# A helical minibinder against a BON domain-containing protein

The target is a BON domain-containing protein from Rhodobacterales, possibly represented here by a single domain.

Target sequence: MPRNVWHRLREAEAVTVTRRLPVQFDLEARTEVATTGPVSLTRVAHQVRQDMWRGLQGVRGFSPAVRVELRTGGVCIIAGGRIDGAAPTEATLHRLQRLLESRAHQGRWLRHAALDPSARERGCACT

Starting binder: QDFEKIYKKLSKKTKELIDDYFDNVEIYIQDMKEARTLEKLQLAFDSIKLNFKFVLKKVKKNKELRKYLKKEFRKSKRLYKKLKKELQ

A model of the two together, with the target as the first chain:
């Protein structure tokens, strides 16, 4: 296959996007983000993976993954992925942690993922 | 400009970068087509611009690839302008 494919795994209250199957978090960071209205979990995941893609260029053997879980009043974001070979460096983990904890990035993720008011009552899980 | 010929010459790492770039942009092209407000449309196009500027920096030495990427970005900008006019 000449192109990489993103796999999307949908659950009732979670979505995972991953470069490779099975989903494996050799590198892992988490954050919880409050939401004010319904959001698309899939769009949050894609926003995070793109920022991770830009921010973690050059990590050898890295196959990214992002999982977003619905929470009361918000979402939990789990980002990182599979690393073939050597374990992730502390510097790499710290960069990912800082990305996930950035309020500016979180705000942009949620604005991209916000559902239109007409879709508000349908919820946002797995859409 | 035959993209397939350009693509075949790329290293594995550059092929992965380009595949990721187009996958990312496709998400935002669909977001632009579905946007019902100028704010949502602008957010999507801003994301296309961000990815485009990033990938151009990563492929500075490949003149043919850069030319092709600029051509594809211009198509996205034209779509944005059309949709912006329709929402106003």

The site is an arginine-rich helical surface that includes target Arg43, Gln50, Trp53, Arg54 and His112, bordered by loops. The 88-residue binder meets it mainly through helices 2 and 3.

All structures and changes in binding described here are computed, not measured. Each variant is compared with the parent sequence, the best design so far. Residues belong to the binder unless identified as the target's.

## 1. Position 34

Once tyrosine is put in place of Glu34, the predicted interaction is about as strong as in the parent sequence. The salt bridge to target Arg43 disappears without a lasting replacement, and Ile27 leaves target His46. The ion pair seems dispensable, but the change is not kept.

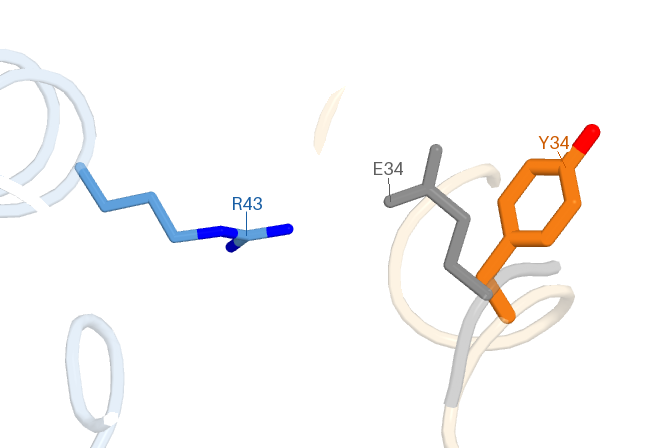
Tyrosine (orange) in place of Glu34 (gray), with target Arg43 (blue). In every panel, a dashed line is a polar contact in that particular model; the text counts only contacts that most of the models share.

## 2. Position 40

Versus the parent sequence, the variant with methionine in place of Lys40 is predicted to be much the weaker binder. Despite lying near target Arg43, lysine hydrogen-bonds to the target backbone at Arg111, His112 and Ala114. Methionine has similar reach but no side-chain donor, which may explain why no reliable binding arrangement emerges.

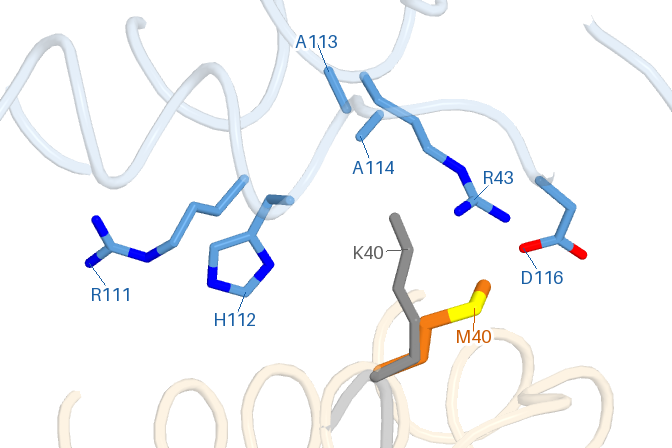
Methionine in place of Lys40, overlaid on the earlier pose, with target Arg43, Arg111, His112 and Ala114.

## 3. Position 24

The variant with threonine in place of Asn24 is a far weaker predicted binder. Asparagine hydrogen-bonds to target Arg49 and rests against target Gln50, whereas the variant cannot be placed with confidence. Threonine, short and branched close to the backbone, may fit this helical position poorly.

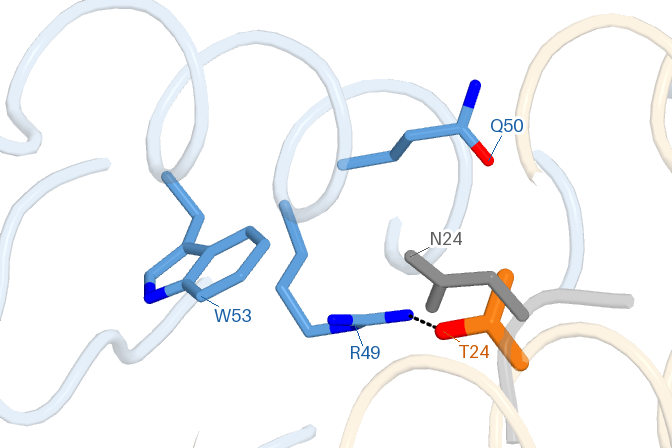
Threonine in place of Asn24, with target Arg49, Gln50 and Trp53.

## 4. Positions 27 and 47

Glutamine in place of Ile27 and leucine in place of Ser47: a far worse binder, by prediction. In the parent sequence, isoleucine lies against target His46 and serine hydrogen-bonds to target His112. One nonpolar contact turns polar and a small hydroxyl gives way to bulk, but the new geometry is uncertain and the effects cannot be separated.

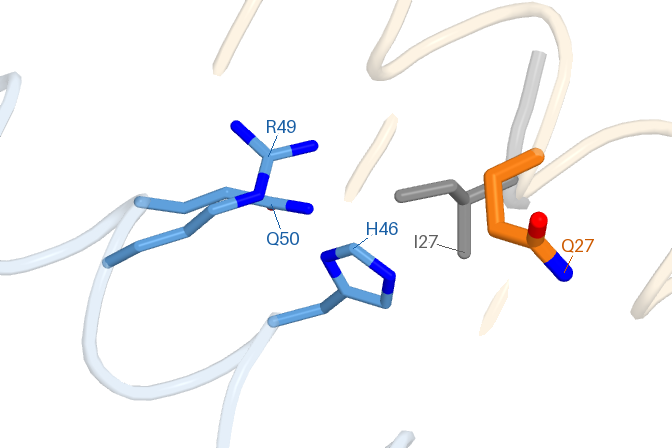
Glutamine in place of Ile27, overlaid on the earlier pose, with target His46, Arg49 and Gln50.

## 5. Position 47

Once valine stands in place of Ser47, the modelled interaction is severely undermined. Valine cannot reproduce serine's hydrogen bond to target His112, and the binder finds no well-defined placement. This part of helix 3 appears to suit a small, polar side chain.

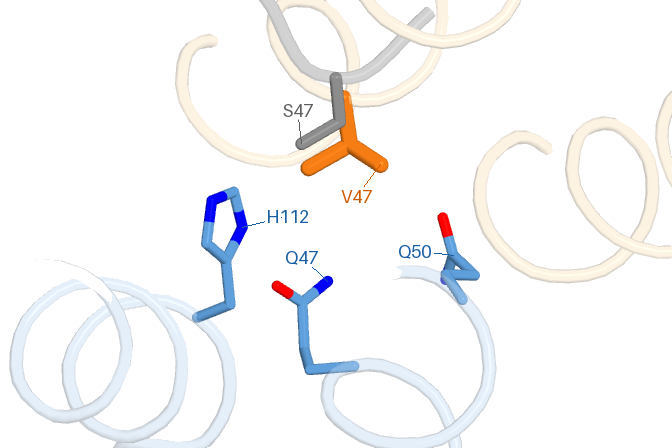
Valine in place of Ser47, with target Gln47, Gln50 and His112.

## 6. Position 40

Versus the parent sequence, tyrosine in place of Lys40 is expected to give a far weaker binder. As with methionine, the complex is poorly defined. A rigid ring with one hydroxyl presumably cannot imitate a flexible ammonium-tipped chain reaching the target's backbone carbonyls.

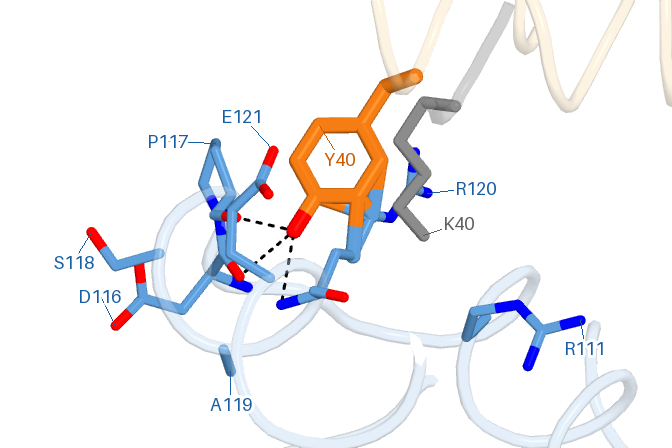
Tyrosine in place of Lys40, with target Arg111 and Asp116 through Glu121.

## 7. Positions 43 and 50

The variant with tyrosine in place of Leu43 and lysine in place of Leu50 is a much weaker predicted binder. Leu43 normally covers target Arg111 and His112, and Leu50 lies against target Arg54. Added bulk or added charge could disturb these contacts, but there is no dependable structure to distinguish them.

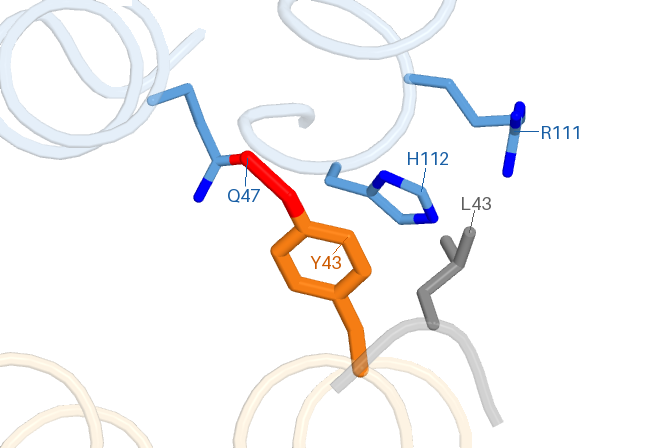
Tyrosine in place of Leu43, with target Gln47, Arg111 and His112.

## 8. Positions 27 and 28

Threonine in place of Ile27 and phenylalanine in place of Tyr28: a worse binder, as computed. Threonine still touches target His46, and the ring still meets target Gln47, Gln50 and His112. However, tyrosine's hydrogen bonds to both glutamines vanish, as does the bond from Ser47 to target His112. The missing tyrosine hydroxyl is a plausible cause, though threonine may contribute.

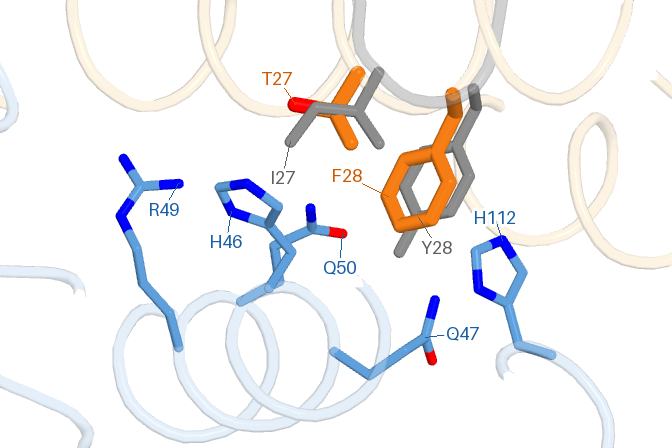
Phenylalanine in place of Tyr28 and threonine in place of Ile27, with target His46, Gln47, Gln50 and His112.

## 9. Positions 16 and 31

With aspartate in place of Glu16 and threonine in place of Asp31, the predicted interaction is undermined. Glu16 only grazes target Asn4, while Asp31 forms a salt bridge with target Arg43. The variant's contacts are too uncertain to explain the decline.

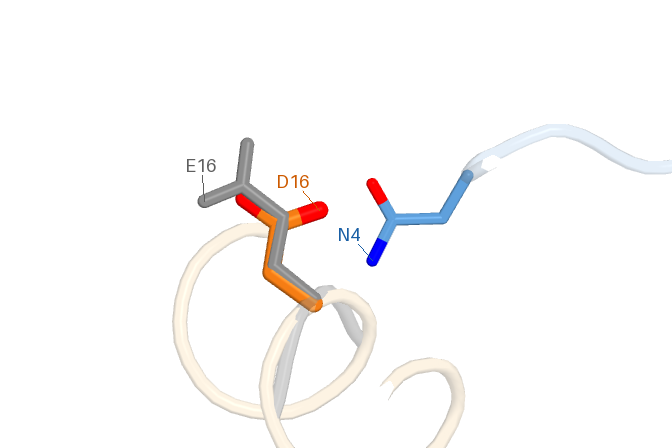
Aspartate in place of Glu16, with target Asn4.

## 10. Positions 23 and 51

Versus the parent sequence, the variant with serine in place of Asp23 and aspartate in place of Asn51 is predicted to be much the stronger binder. Position 23 exchanges contact with target Trp6 for hydrogen bonds to the target backbone at Arg3 and Val5, and touches target Asn4. At position 51, a hydrogen bond to target Arg54 becomes a salt bridge, joined by contact with target Trp53. Either backbone recognition or charge pairing could account for the gain. Both changes enter the parent sequence.

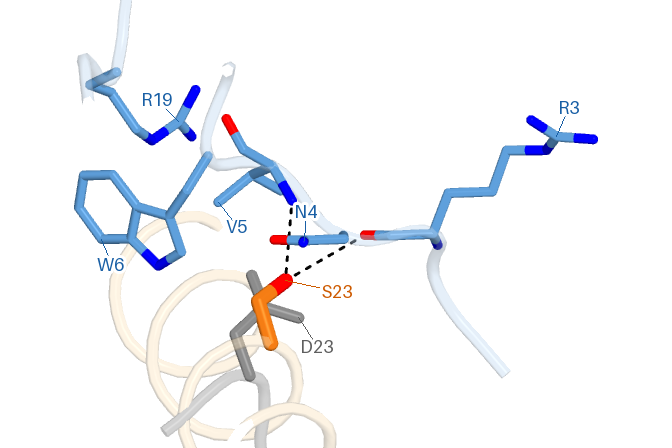
Serine in place of Asp23, with target Arg3, Asn4, Val5 and Trp6.

## 11. Positions 36 and 44

The variant with alanine in place of Arg36 and isoleucine in place of Ala44 is a weaker binder in the model. Loop residue 36 trades a hydrogen bond to target Ser118 for contact with target Ala119, and isoleucine presses on target His112, which Ala44 hardly reaches. Asn24 and Lys40 gain contacts, but Tyr28 loses its hydrogen bond to target Gln50. The additions apparently fail to repay the lost bonds.

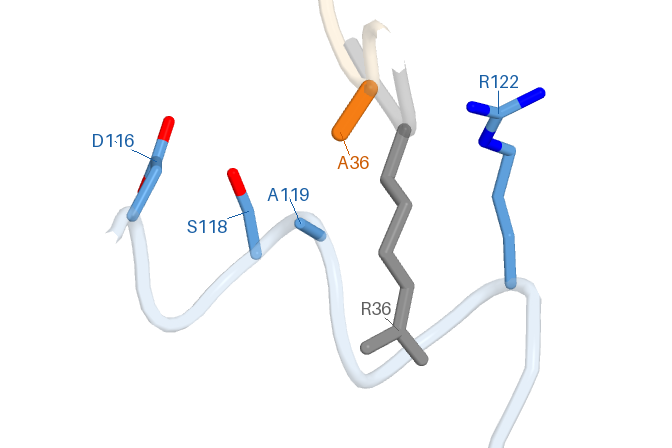
Alanine in place of Arg36, with target Asp116, Ser118, Ala119 and Arg122.

## 12. Positions 40 and 54

Serine in place of Lys40 and glutamine in place of Phe54: a far worse predicted binder. Lysine's bond to the backbone of target Ala114 is lost, along with the ring's packing against target Trp53, Arg54 and Gln57. Neither replacement holds a contact and the binder sits differently, suggesting that helix 3 depends on one or both anchors.

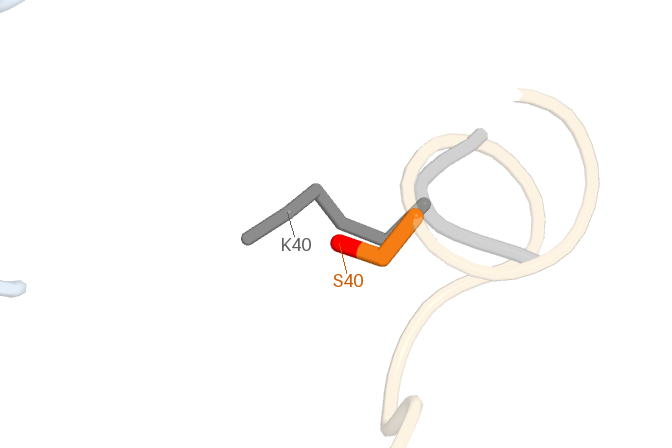
Serine in place of Lys40, with the earlier binder overlaid on the new pose and no target residue near enough to draw.

## 13. Position 31

Once histidine is put in place of Asp31, the predicted interaction is strengthened. The salt bridge with target Arg43 gives way to packing against that arginine. Tyr28 gains a hydrogen bond to the backbone of target His46, and Ser47 gains one to target Gln47, so the benefit may lie partly in how neighboring residues settle. His31 is carried forward.

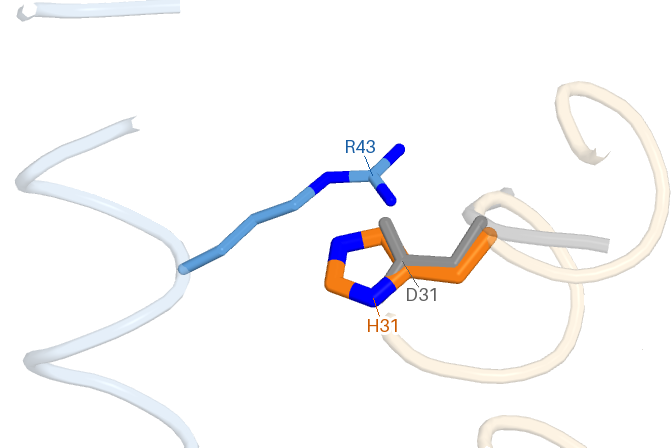
Histidine in place of Asp31, with target Arg43.

## 14. Positions 24 and 27

Versus the parent sequence, the variant with leucine in place of Asn24 and valine in place of Ile27 is expected to be the stronger binder. Asparagine's hydrogen bonds to target Trp6 and Arg49 yield to packing across target Arg49, Gln50 and Trp53, while valine maintains contact with target His46. Nearby, Tyr21 reaches target Trp53, and Asp20 and Ser23 switch hydrogen-bond partners. Leucine plausibly offers nonpolar reach that threonine lacks, although its effect is not isolated. Both changes are kept.

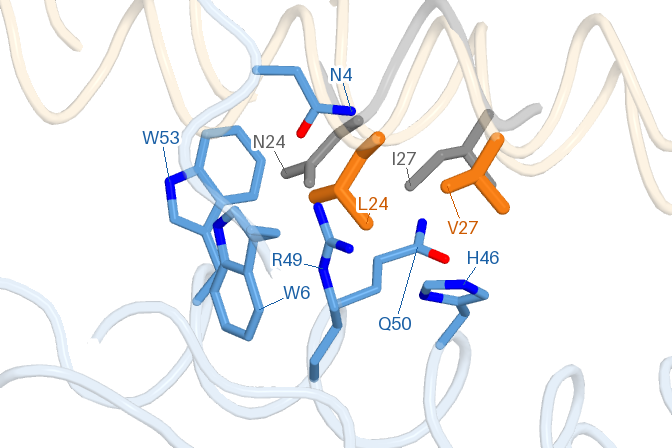
Leucine in place of Asn24 and valine in place of Ile27, with target His46, Arg49, Gln50 and Trp53.

## 15. Positions 7 and 43

The variant with tryptophan in place of Tyr7 and threonine in place of Leu43 is a weaker predicted binder. In helix 1, tryptophan makes fuller contact with target Arg3, but threonine retains only target His112, losing target Arg111. Glu4, Asp20 and Ser23 also lose contacts near the target's amino terminus, so either change could be responsible.

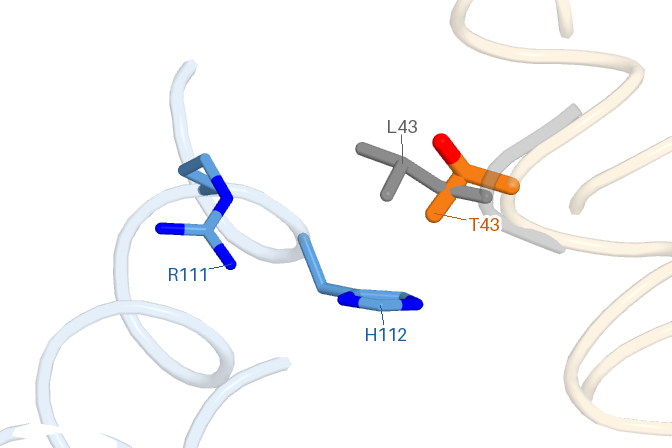
Threonine in place of Leu43, with target Arg111 and His112.

## 16. Positions 16 and 36

Aspartate in place of Glu16 and leucine in place of Arg36: essentially no change in predicted binding. Aspartate turns simple contact with target Arg19 into a salt bridge. Leucine rests on target Asp116, giving up the hydrogen bond to target Ser118 but removing a positive charge near target Arg122. Gains and losses may cancel, and the parent sequence stands.

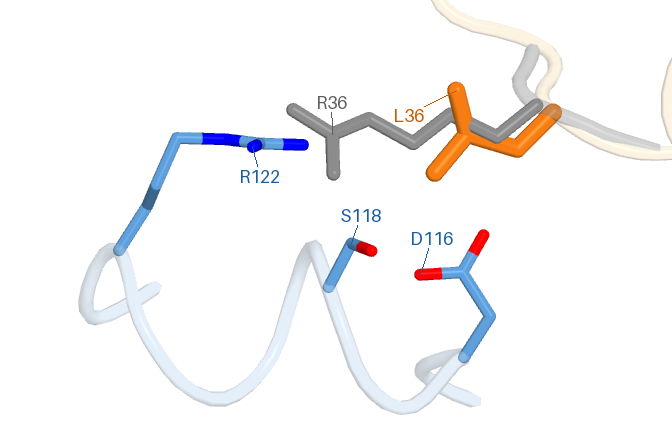
Leucine in place of Arg36, with target Asp116, Ser118 and Arg122.

## 17. Position 50

With lysine in place of Leu50, the modelled interaction is roughly preserved. Lysine still lies along target Arg54, though its charge approaches both that residue and target Arg108. New contacts from Asp20 and Val55 to target Trp53 may compensate. This tolerance casts suspicion on Tyr43 in variant 7, albeit in a different parent sequence. Leu50 stays.

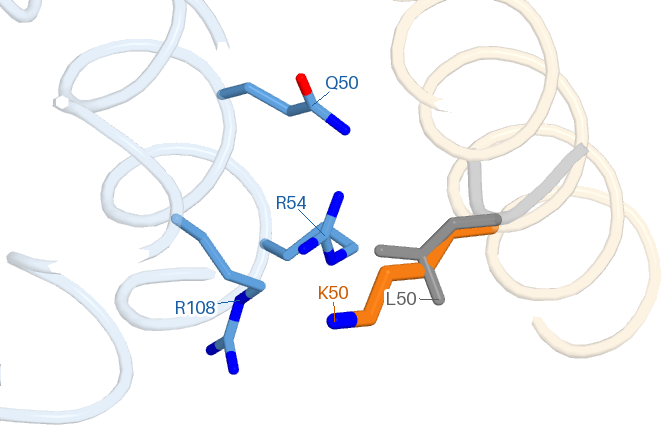
Lysine in place of Leu50, with target Gln50, Arg54 and Arg108.

## The resulting design

The best design is variant 14, predicted to bind far better than the start. It carries the changes to Ser23, Leu24, Val27, His31 and Asp51.

Final sequence: QDFEKIYKKLSKKTKELIDDYFSLVEVYIQHMKEARTLEKLQLAFDSIKLDFKFVLKKVKKNKELRKYLKKEFRKSKRLYKKLKKELQ

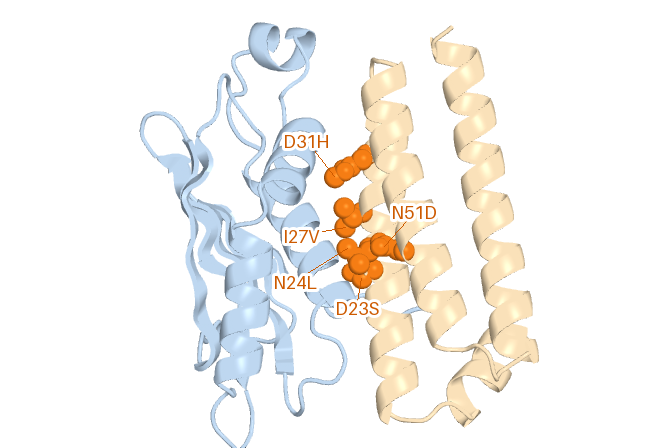
The final complex, with the target pale blue, the binder pale orange and side chains that differ from the start as orange spheres.

On helix 2, the predictions favor a small hydrogen-bonding residue at 23, aliphatic side chains at 24 and 27 against target Trp53 and His46, tyrosine at 28 for the target's glutamines, and histidine at 31 against target Arg43. On helix 3, they favor lysine at 40 for the target backbone, leucine at 43, serine at 47, a carboxylate at 51 for target Arg54, and phenylalanine at 54 beside target Trp53. The choices at 31, 40 and 47 rest on single changes, while the others are inferred from pairs.

Positions 34 and 50 appear more forgiving. The predictions argue most directly against replacing Lys40, putting threonine at 24 or putting valine at 47. Although the site is rich in arginine, they favor selective charge pairing, supported by close packing and hydrogen bonds, over an acid opposite every positive charge.